# Mutating a minibinder against an ASCH domain-containing protein

The target was an ASCH domain-containing protein, possibly represented here by a single domain.

Target sequence: MLPPDEVAALPRGEYALPGPLRDRLVAAILTGKKTTTSSLAAEYSLTHTPLPRPGDREVVVDSAGQPVCVTENEQVEIRPLGQVTTAHALGEGEGFANVAEWRAAHVEFWQSLATEPVPLDDDTDVVCVRFRVVQRL

The binder was an 83-residue miniprotein with this starting sequence: YPPFAWKLPDGDPDMQVRFAEGLIRYLEKRIPDLARAIEEAESARERREAIEAYGSSLDQLPEAFLILERVKRERAEARARAQ

The predicted pose of the binder on its target:
């Protein structure tokens, strides 16, 4: 277990905005229903930000901003959007029934963040992270 | 409506600012679309779902602005340390 000062030094894992969605996502993380998260690889390359790696740790915060657990990345893969697995989609802990639902939601969201329409297709690289809780706080 | 699992990107402050700005644009487009969906709902279920999504989006927008203010401040602090 990490001591409190090392936990305080970890990057913050902030899932969604504070409120009911964050509360549901944090609960899903703590119960093991949420074990994956997704991002566009292009965001890392555009900002010259290193990709996440296996072994990376974060401290997850609740809607009050309080630390609730430490997670550790177990696996990081870059997969084409058309090849994201069902296991990854279900591990998001959102109740997606399948990859198609996962894809529709994520494409809509990622395109809405852009200032201009950016086509996302089967070859678009997705950073697929699988993680676990290693310490409860 | 699925607001889905997403996470504020860990990493460079510029990445976090870009994300927060995009989130605000997303919510600002979504709110009026939901208001229209409430008016145009064809069933009680559709209307109820649209009302819930609308209220959730209204609650989220101030939080998105607070995050943007925070990450801009953090970016300014990081740039000052780098000098």
């Amino acid at each position: 277990m990490l001591p409190p000062d090392e936990v305080a030094a970890l990057p913050r894992g902030e899932y969604a905005l504070p409120g009911p969605l964050r509360d549901r996502l944090v609960a899903a993380i703590l119960t093991g229903k949420k074990t994956t998260t997704s991002s566009l690889a292009a965001e890392y390359s555009l900002t010259h930000t290193p990709l996440p790696r296996p072994g990376d740790r974060e401290v997850v915060v609740d809607s009050a901003g309080q630390p609730v657990c430490v997670t550790e990345n177990e696996q990081v893969e870059i997969r084409p959007l058309g090849q994201v697995t069902t296991a990854h989609a279900l591990g998001e802990g959102e109740g997606f029934a399948n990859v198609a639902e996962w894809r529709a939601a994520h494409v809509e969201f990622w395109q809405s963040l852009a200032t201009e329409p950016v086509p996302l297709d089967d070859d678009t690289d997705v950073v697929c992270v699988r993680f676990r809780v290693v310490q409860r706080l | 409506y699925p607001p889905f699992a997403w996470k504020l990107p860990d990493g460079d402050p510029d990445m976090q600012v870009r994300f927060a700005e995009g989130l605000i644009r997303y919510l600002e487009k979504r709110i009026p679309d939901l208001a229209r969906a409430i008016e145009e709902a064809e069933s009680a279920r559709e209307r109820r779902e649209a009302i819930e999504a609308y209220g959730s989006s209204l609650d989220q927008l101030p939080e998105a602005f607070l995050i943007l203010e925070r990450v801009k401040r953090e970016r300014a602090e990081a740039r000052a340390r780098a000098q």

The target's site included a loop from P11 to P18, the strand residue E58, and mostly helical patches at L21/L25, E43–T49 and A105–T115. The binder met it with an N-terminal loop and two helices.

All structures and outcomes here were computed, not measured. Each step mutated the incumbent, the best design so far, and was ranked against it.

## Step 1: F19M

I'd call F19M a heavy loser for predicted binding. In binder helix 1, F19 had rested against target F109 and L113, whereas the variant could not be placed reliably. Flexible methionine may have been a poor substitute for a flat ring on this hydrophobic patch.

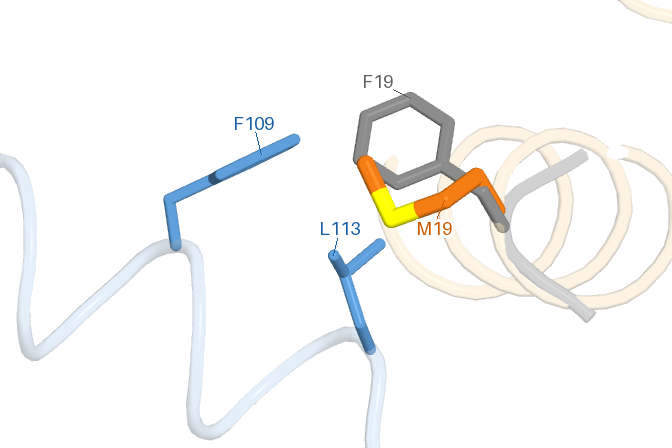
F19M overlaid on the earlier pose, with the old side chain gray, the new one orange, and target F109 and L113 blue. Only one of the repeated predictions is pictured each time, with dashes for its possible hydrogen bonds; some don't hold up in repeat predictions, and the text doesn't count them.

## Step 2: A64F

Following A64F, the binder was predicted to bind far more weakly. Alanine in helix 2 had touched target L17. No dependable complex emerged with phenylalanine, perhaps because the ring needed more room than was available.

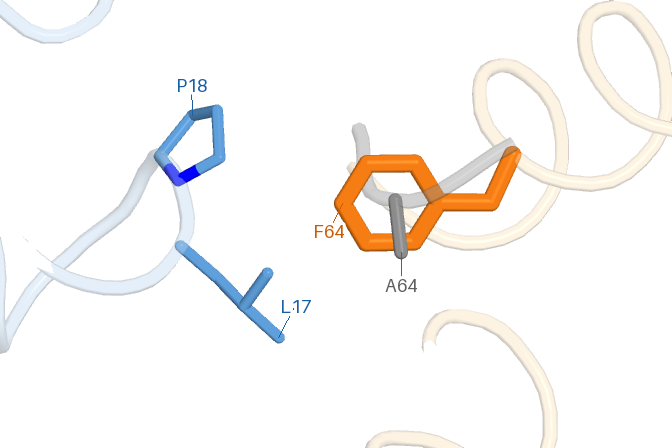
A64F beside target L17 and P18.

## Step 3: Y26S

Our model suggested that Y26S greatly hindered recognition. The helix 1 tyrosine had leaned on target S112, and its replacement left the binding mode uncertain. Serine retained a hydroxyl but probably lacked the ring's reach.

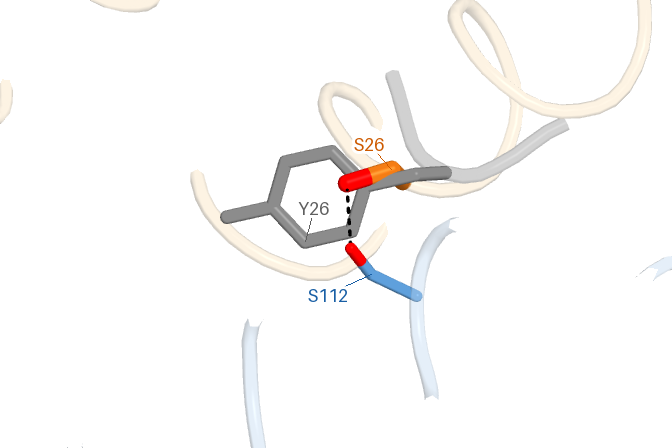
Y26S beside target S112.

## Step 4: W6M/G22S

I'd call W6M/G22S a major setback for modelled binding. Binder loop residue W6 had contacted target A16, L17 and F109 and shared a backbone hydrogen bond with A16. Binder G22, in helix 1, had grazed target S112 and L113. The variant had no trustworthy placement, and either mutation could have been responsible.

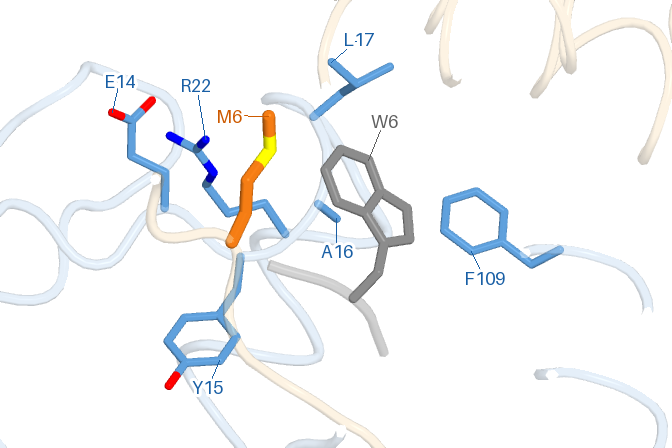
W6M overlaid on the earlier pose, near target A16, L17 and F109.

## Step 5: P3F/F4N

Following P3F/F4N, expected binding was much weaker. In the binder's loop, P3 had met target L21, and F4 had met target A105 and F109. The pair removed proline's backbone restraint and introduced a polar neighbour, but without a reliable complex the cause remained unclear.

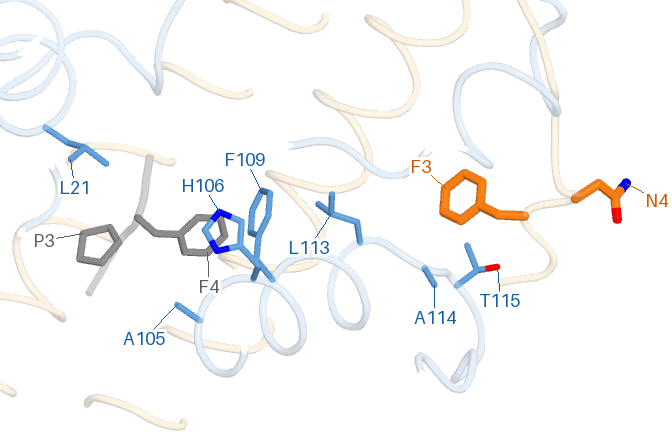
P3F/F4N overlaid on the earlier pose, near target L21, A105 and F109.

## Step 6: A5K

Our model suggested that A5K hindered recognition. The loop alanine had nestled against target L25 and E94, hydrogen-bonding to E94 through its backbone. The variant's placement was uncertain; lysine may have been too long despite the nearby acid.

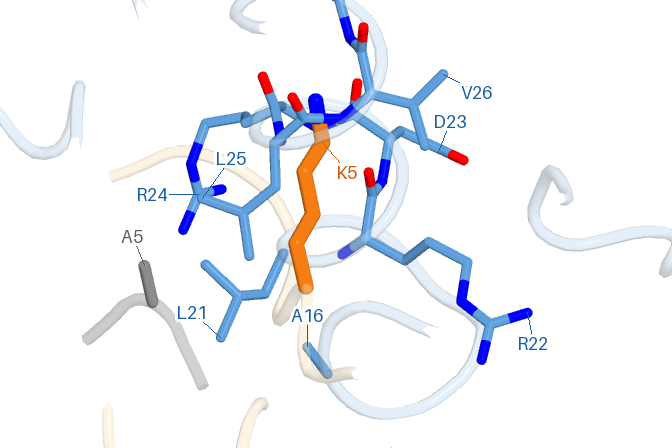
A5K overlaid on the earlier pose, near target L21 and L25.

## Step 7: F4E/M15D

I'd judge F4E/M15D a loser for predicted binding by a wide margin. Binder F4 had covered target A105 and F109, while M15 in helix 1 had lain against target E43, Y44, T47 and T49. No convincing complex resulted. Burying an acid, or placing one near E43, could have been costly, although neither mutation was isolated.

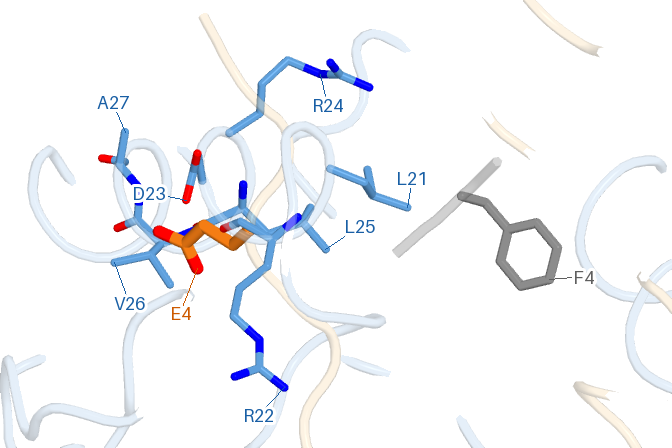
F4E overlaid on the earlier pose, with target L21 through A27.

## Step 8: P3K

Following P3K, predicted binding fell sharply, and the starting design remained the incumbent. The loop proline had touched target L21, but lysine's contacts could not be assigned. A positive charge may have suited that hydrophobic neighbour poorly.

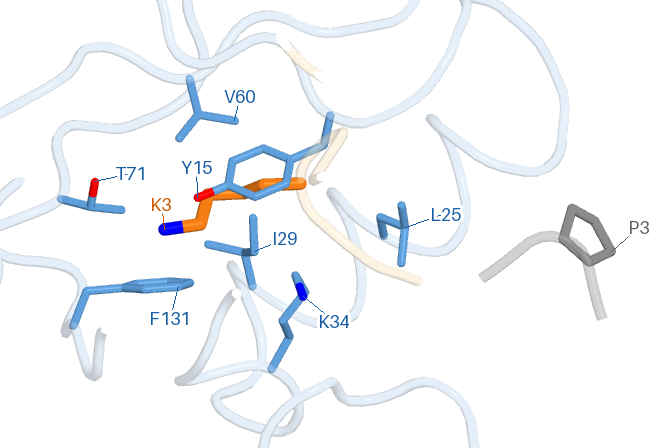
P3K overlaid on the earlier pose, with target Y15, L25 and K34.

## Step 9: F4P

Our model suggested that F4P enhanced recognition, making this variant the incumbent. Proline preserved packing with target A105 and F109 and added H106, while binder L23 shifted from target L17 to L113. The compact ring may have fitted the target helix better while restraining the binder's loop.

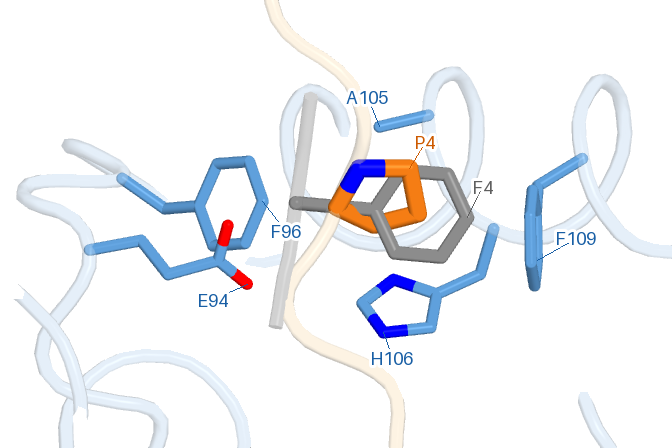
F4P beside target A105, H106 and F109.

## Step 10: D10T

I'd call D10T a winner for predicted binding, and it was carried forward. The loop aspartate had held a negative charge near target E58. Threonine instead hydrogen-bonded to E58 and touched target P11, plausibly turning repulsion into attraction. Binder E74 also gained a salt bridge with target R12.

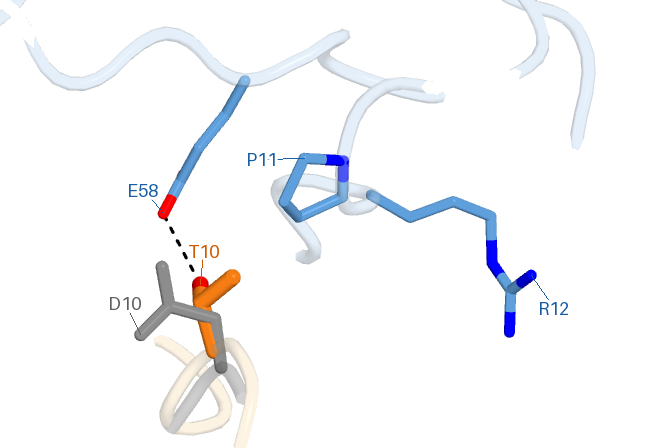
D10T beside target P11, R12 and E58.

## Step 11: T10R

Following T10R, the binder was predicted to bind more weakly, so threonine stayed. Arginine replaced the hydrogen bond to target E58 with salt bridges to D56 and E58, but binder E74 lost its bridge to target R12. That loss, or the cost of immobilizing a long side chain, may have outweighed the new attractions.

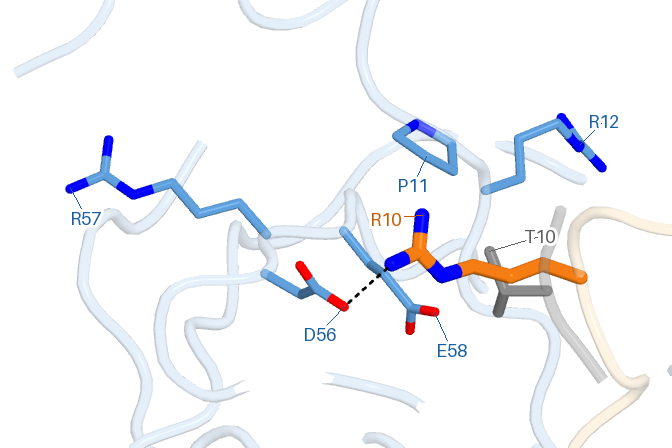
T10R beside target R12, D56 and E58.

## Step 12: P3Q/W6V

Our model suggested that P3Q/W6V improved recognition, and both mutations entered the incumbent. Glutamine still touched target L21. Valine kept the backbone bond to target A16 and contact with F109, but gave up packing against A16 and L17.

Helix 1 contacts changed too. Binder L23 regained target L17, R25 bonded to the backbone of target S112, and Y26 moved from target S112 to E108. Binder F19 and R25 lost packing with target L113 and T115, respectively. Valine's preference for extended backbones may have helped, but neither mutation could be credited alone.

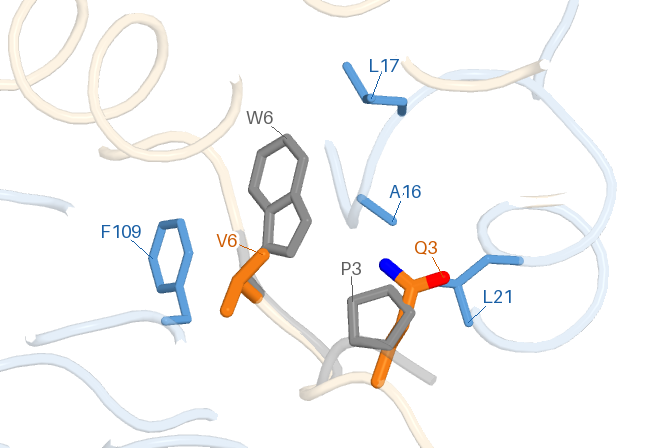
P3Q/W6V beside target A16, L17, L21 and F109.

## Step 13: L8K/D12E

I'd call L8K/D12E a loser for computed binding. In the binder's loop, lysine retained the backbone bond to target E14, adding a salt bridge there and contact with L17. However, position 12 left target T49, binder T10 lost its hold on target P11 and E58, and binder M15 lost target E43. Those losses apparently outweighed the gains.

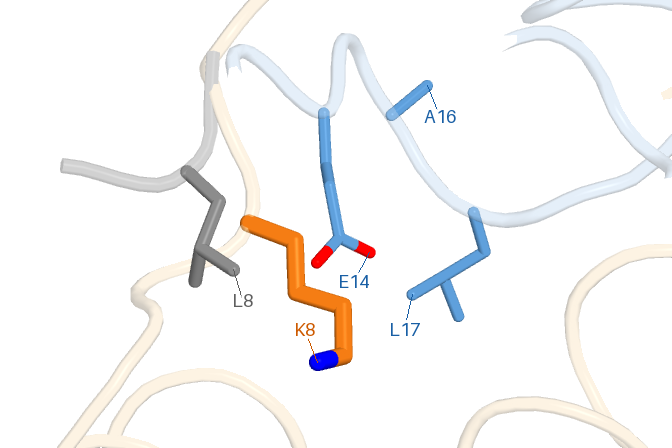
L8K beside target E14, A16 and L17.

## Step 14: P4N/I67L

Following P4N/I67L, predicted binding was about as strong as before, and the incumbent stood. Asparagine kept target A105 and exchanged H106 for F109, while leucine in helix 2 met target L17 as isoleucine had. Binder R30 gained a salt bridge to target E108. Asparagine at position 4, also present in step 5, was thus tolerated in this setting.

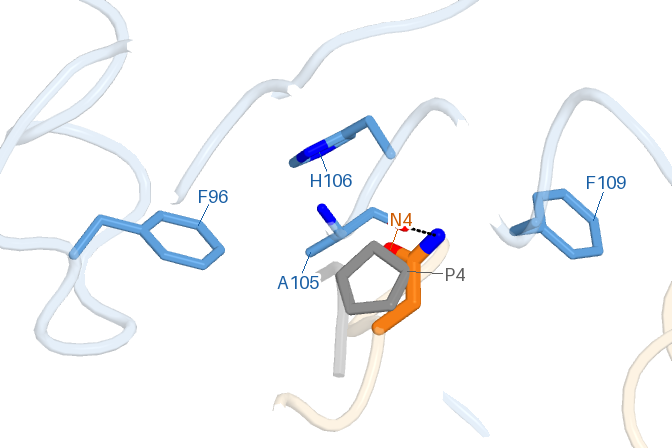
P4N beside target A105, H106 and F109.

## Step 15: P2N/K7H

Our model suggested that P2N/K7H impaired recognition. The two loop positions still touched target F96 and Y15, respectively, but lysine's salt bridge to target E58 became a hydrogen bond. Histidine is usually uncharged, which could explain the decline, although losing proline might also have mattered.

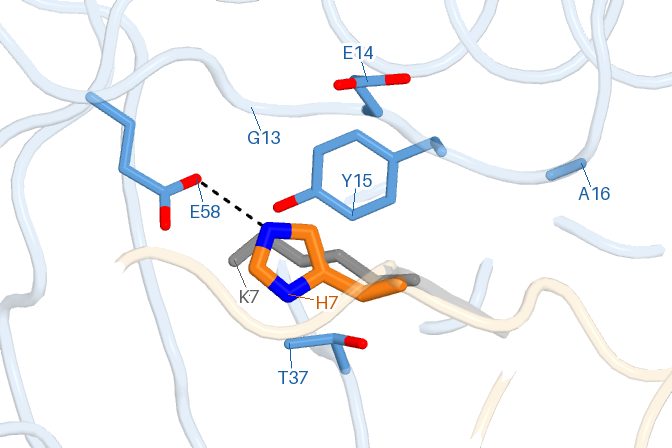
K7H beside target Y15 and E58.

## Step 16: P2G/T10P

I'd count P2G/T10P as a loss for predicted binding. Glycine gave up target F96 and only brushed A105. Proline at position 10 touched target P11 and E58 but lacked threonine's hydrogen bond to E58. Either loss could have loosened the binder's loop.

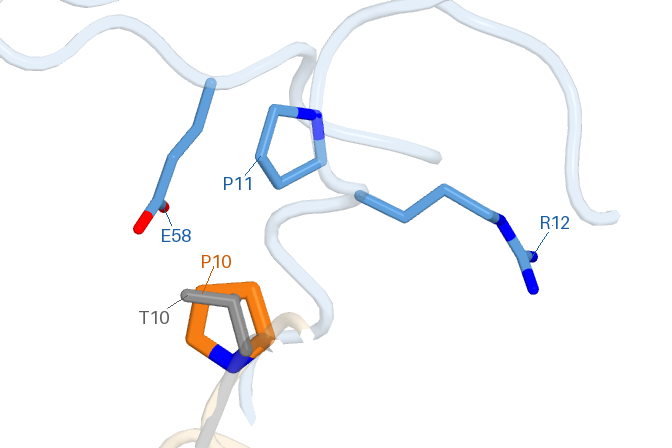
T10P beside target P11, R12 and E58.

## Step 17: L23V

Following L23V, modelled binding was weaker. This helix 1 position still contacted target L17 and F109, and binder F19 and G22 gained contacts, but binder T10 and D12 lost theirs with target P11, E58 and T49. The shorter side chain may have resettled the helix at the loop's expense.

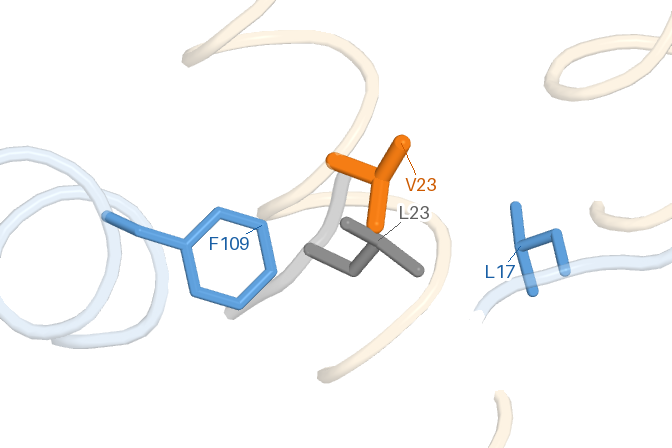
L23V beside target L17 and F109.

## Step 18: R25A

Our model suggested that R25A left recognition essentially unchanged, so it was not adopted. From helix 1, arginine had hydrogen-bonded to the backbone of target S112 and L113, whereas alanine scarcely reached S112. Those bonds apparently contributed little overall, perhaps because water could replace them.

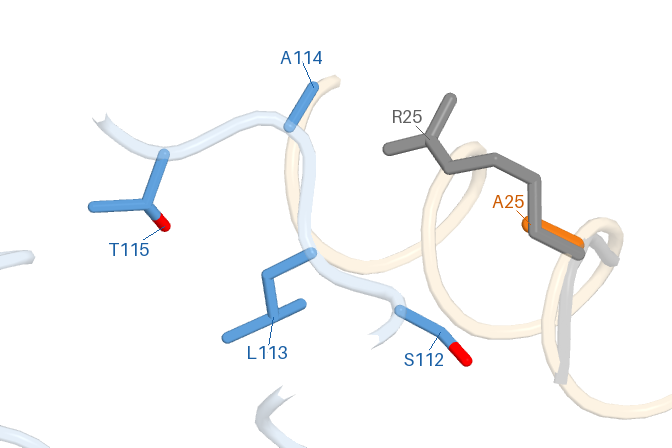
R25A beside target S112 through T115.

## Step 19: D12N/I67L

I'd call D12N/I67L a winner for predicted binding, and both mutations were kept. Aspartate had merely rested against target T49; asparagine added hydrogen bonds to T49 and the backbone of T47. Leucine maintained contact with target L17. Asparagine's ability to donate hydrogen bonds offered a plausible explanation, although neither mutation was tested alone.

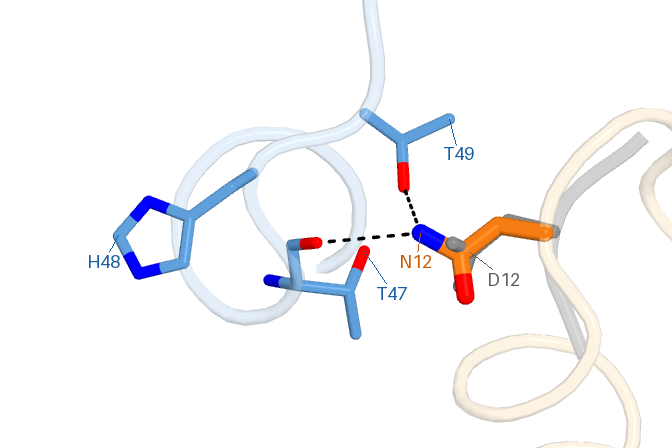
D12N beside target T47, H48 and T49.

## The final design: P3Q/F4P/W6V/D10T/D12N/I67L

The last incumbent was the best of the series, ranking far above the start, with a confidently predicted interface.

Final sequence: YPQPAVKLPTGNPDMQVRFAEGLIRYLEKRIPDLARAIEEAESARERREAIEAYGSSLDQLPEAFLLLERVKRERAEARARAQ

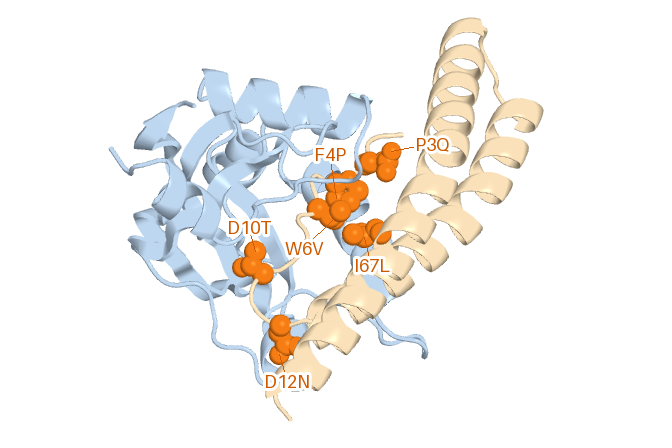
The final complex, with the target pale blue, the binder pale orange, and side chains differing from the start as orange spheres.

## What this target wants from a binder

The predictions favored a binder loop whose backbone at positions 6 and 8 paired with target A16 and E14. Compact residues suited binder positions 4–6, and neutral glutamine was accepted at 3. Near target E58, the preferred arrangement was a salt bridge from binder K7 and a hydrogen bond from T10. The best design also offered a neutral amide, N12, to target T47 and T49.

On the binder's helices, the predictions favored hydrophobic packing: M15 against target Y44, aromatic F19 and Y26 near target F109, and L23 and L67 against target L17, with position 64 kept small. Arginine at 25 appeared dispensable.

The predictions disfavored lysine at binder positions 3 and 5, aspartate or arginine at 10, loss of the rings at 19 and 26, valine at 23, and phenylalanine at 64. New salt bridges did not ensure better predicted binding when contacts elsewhere were lost.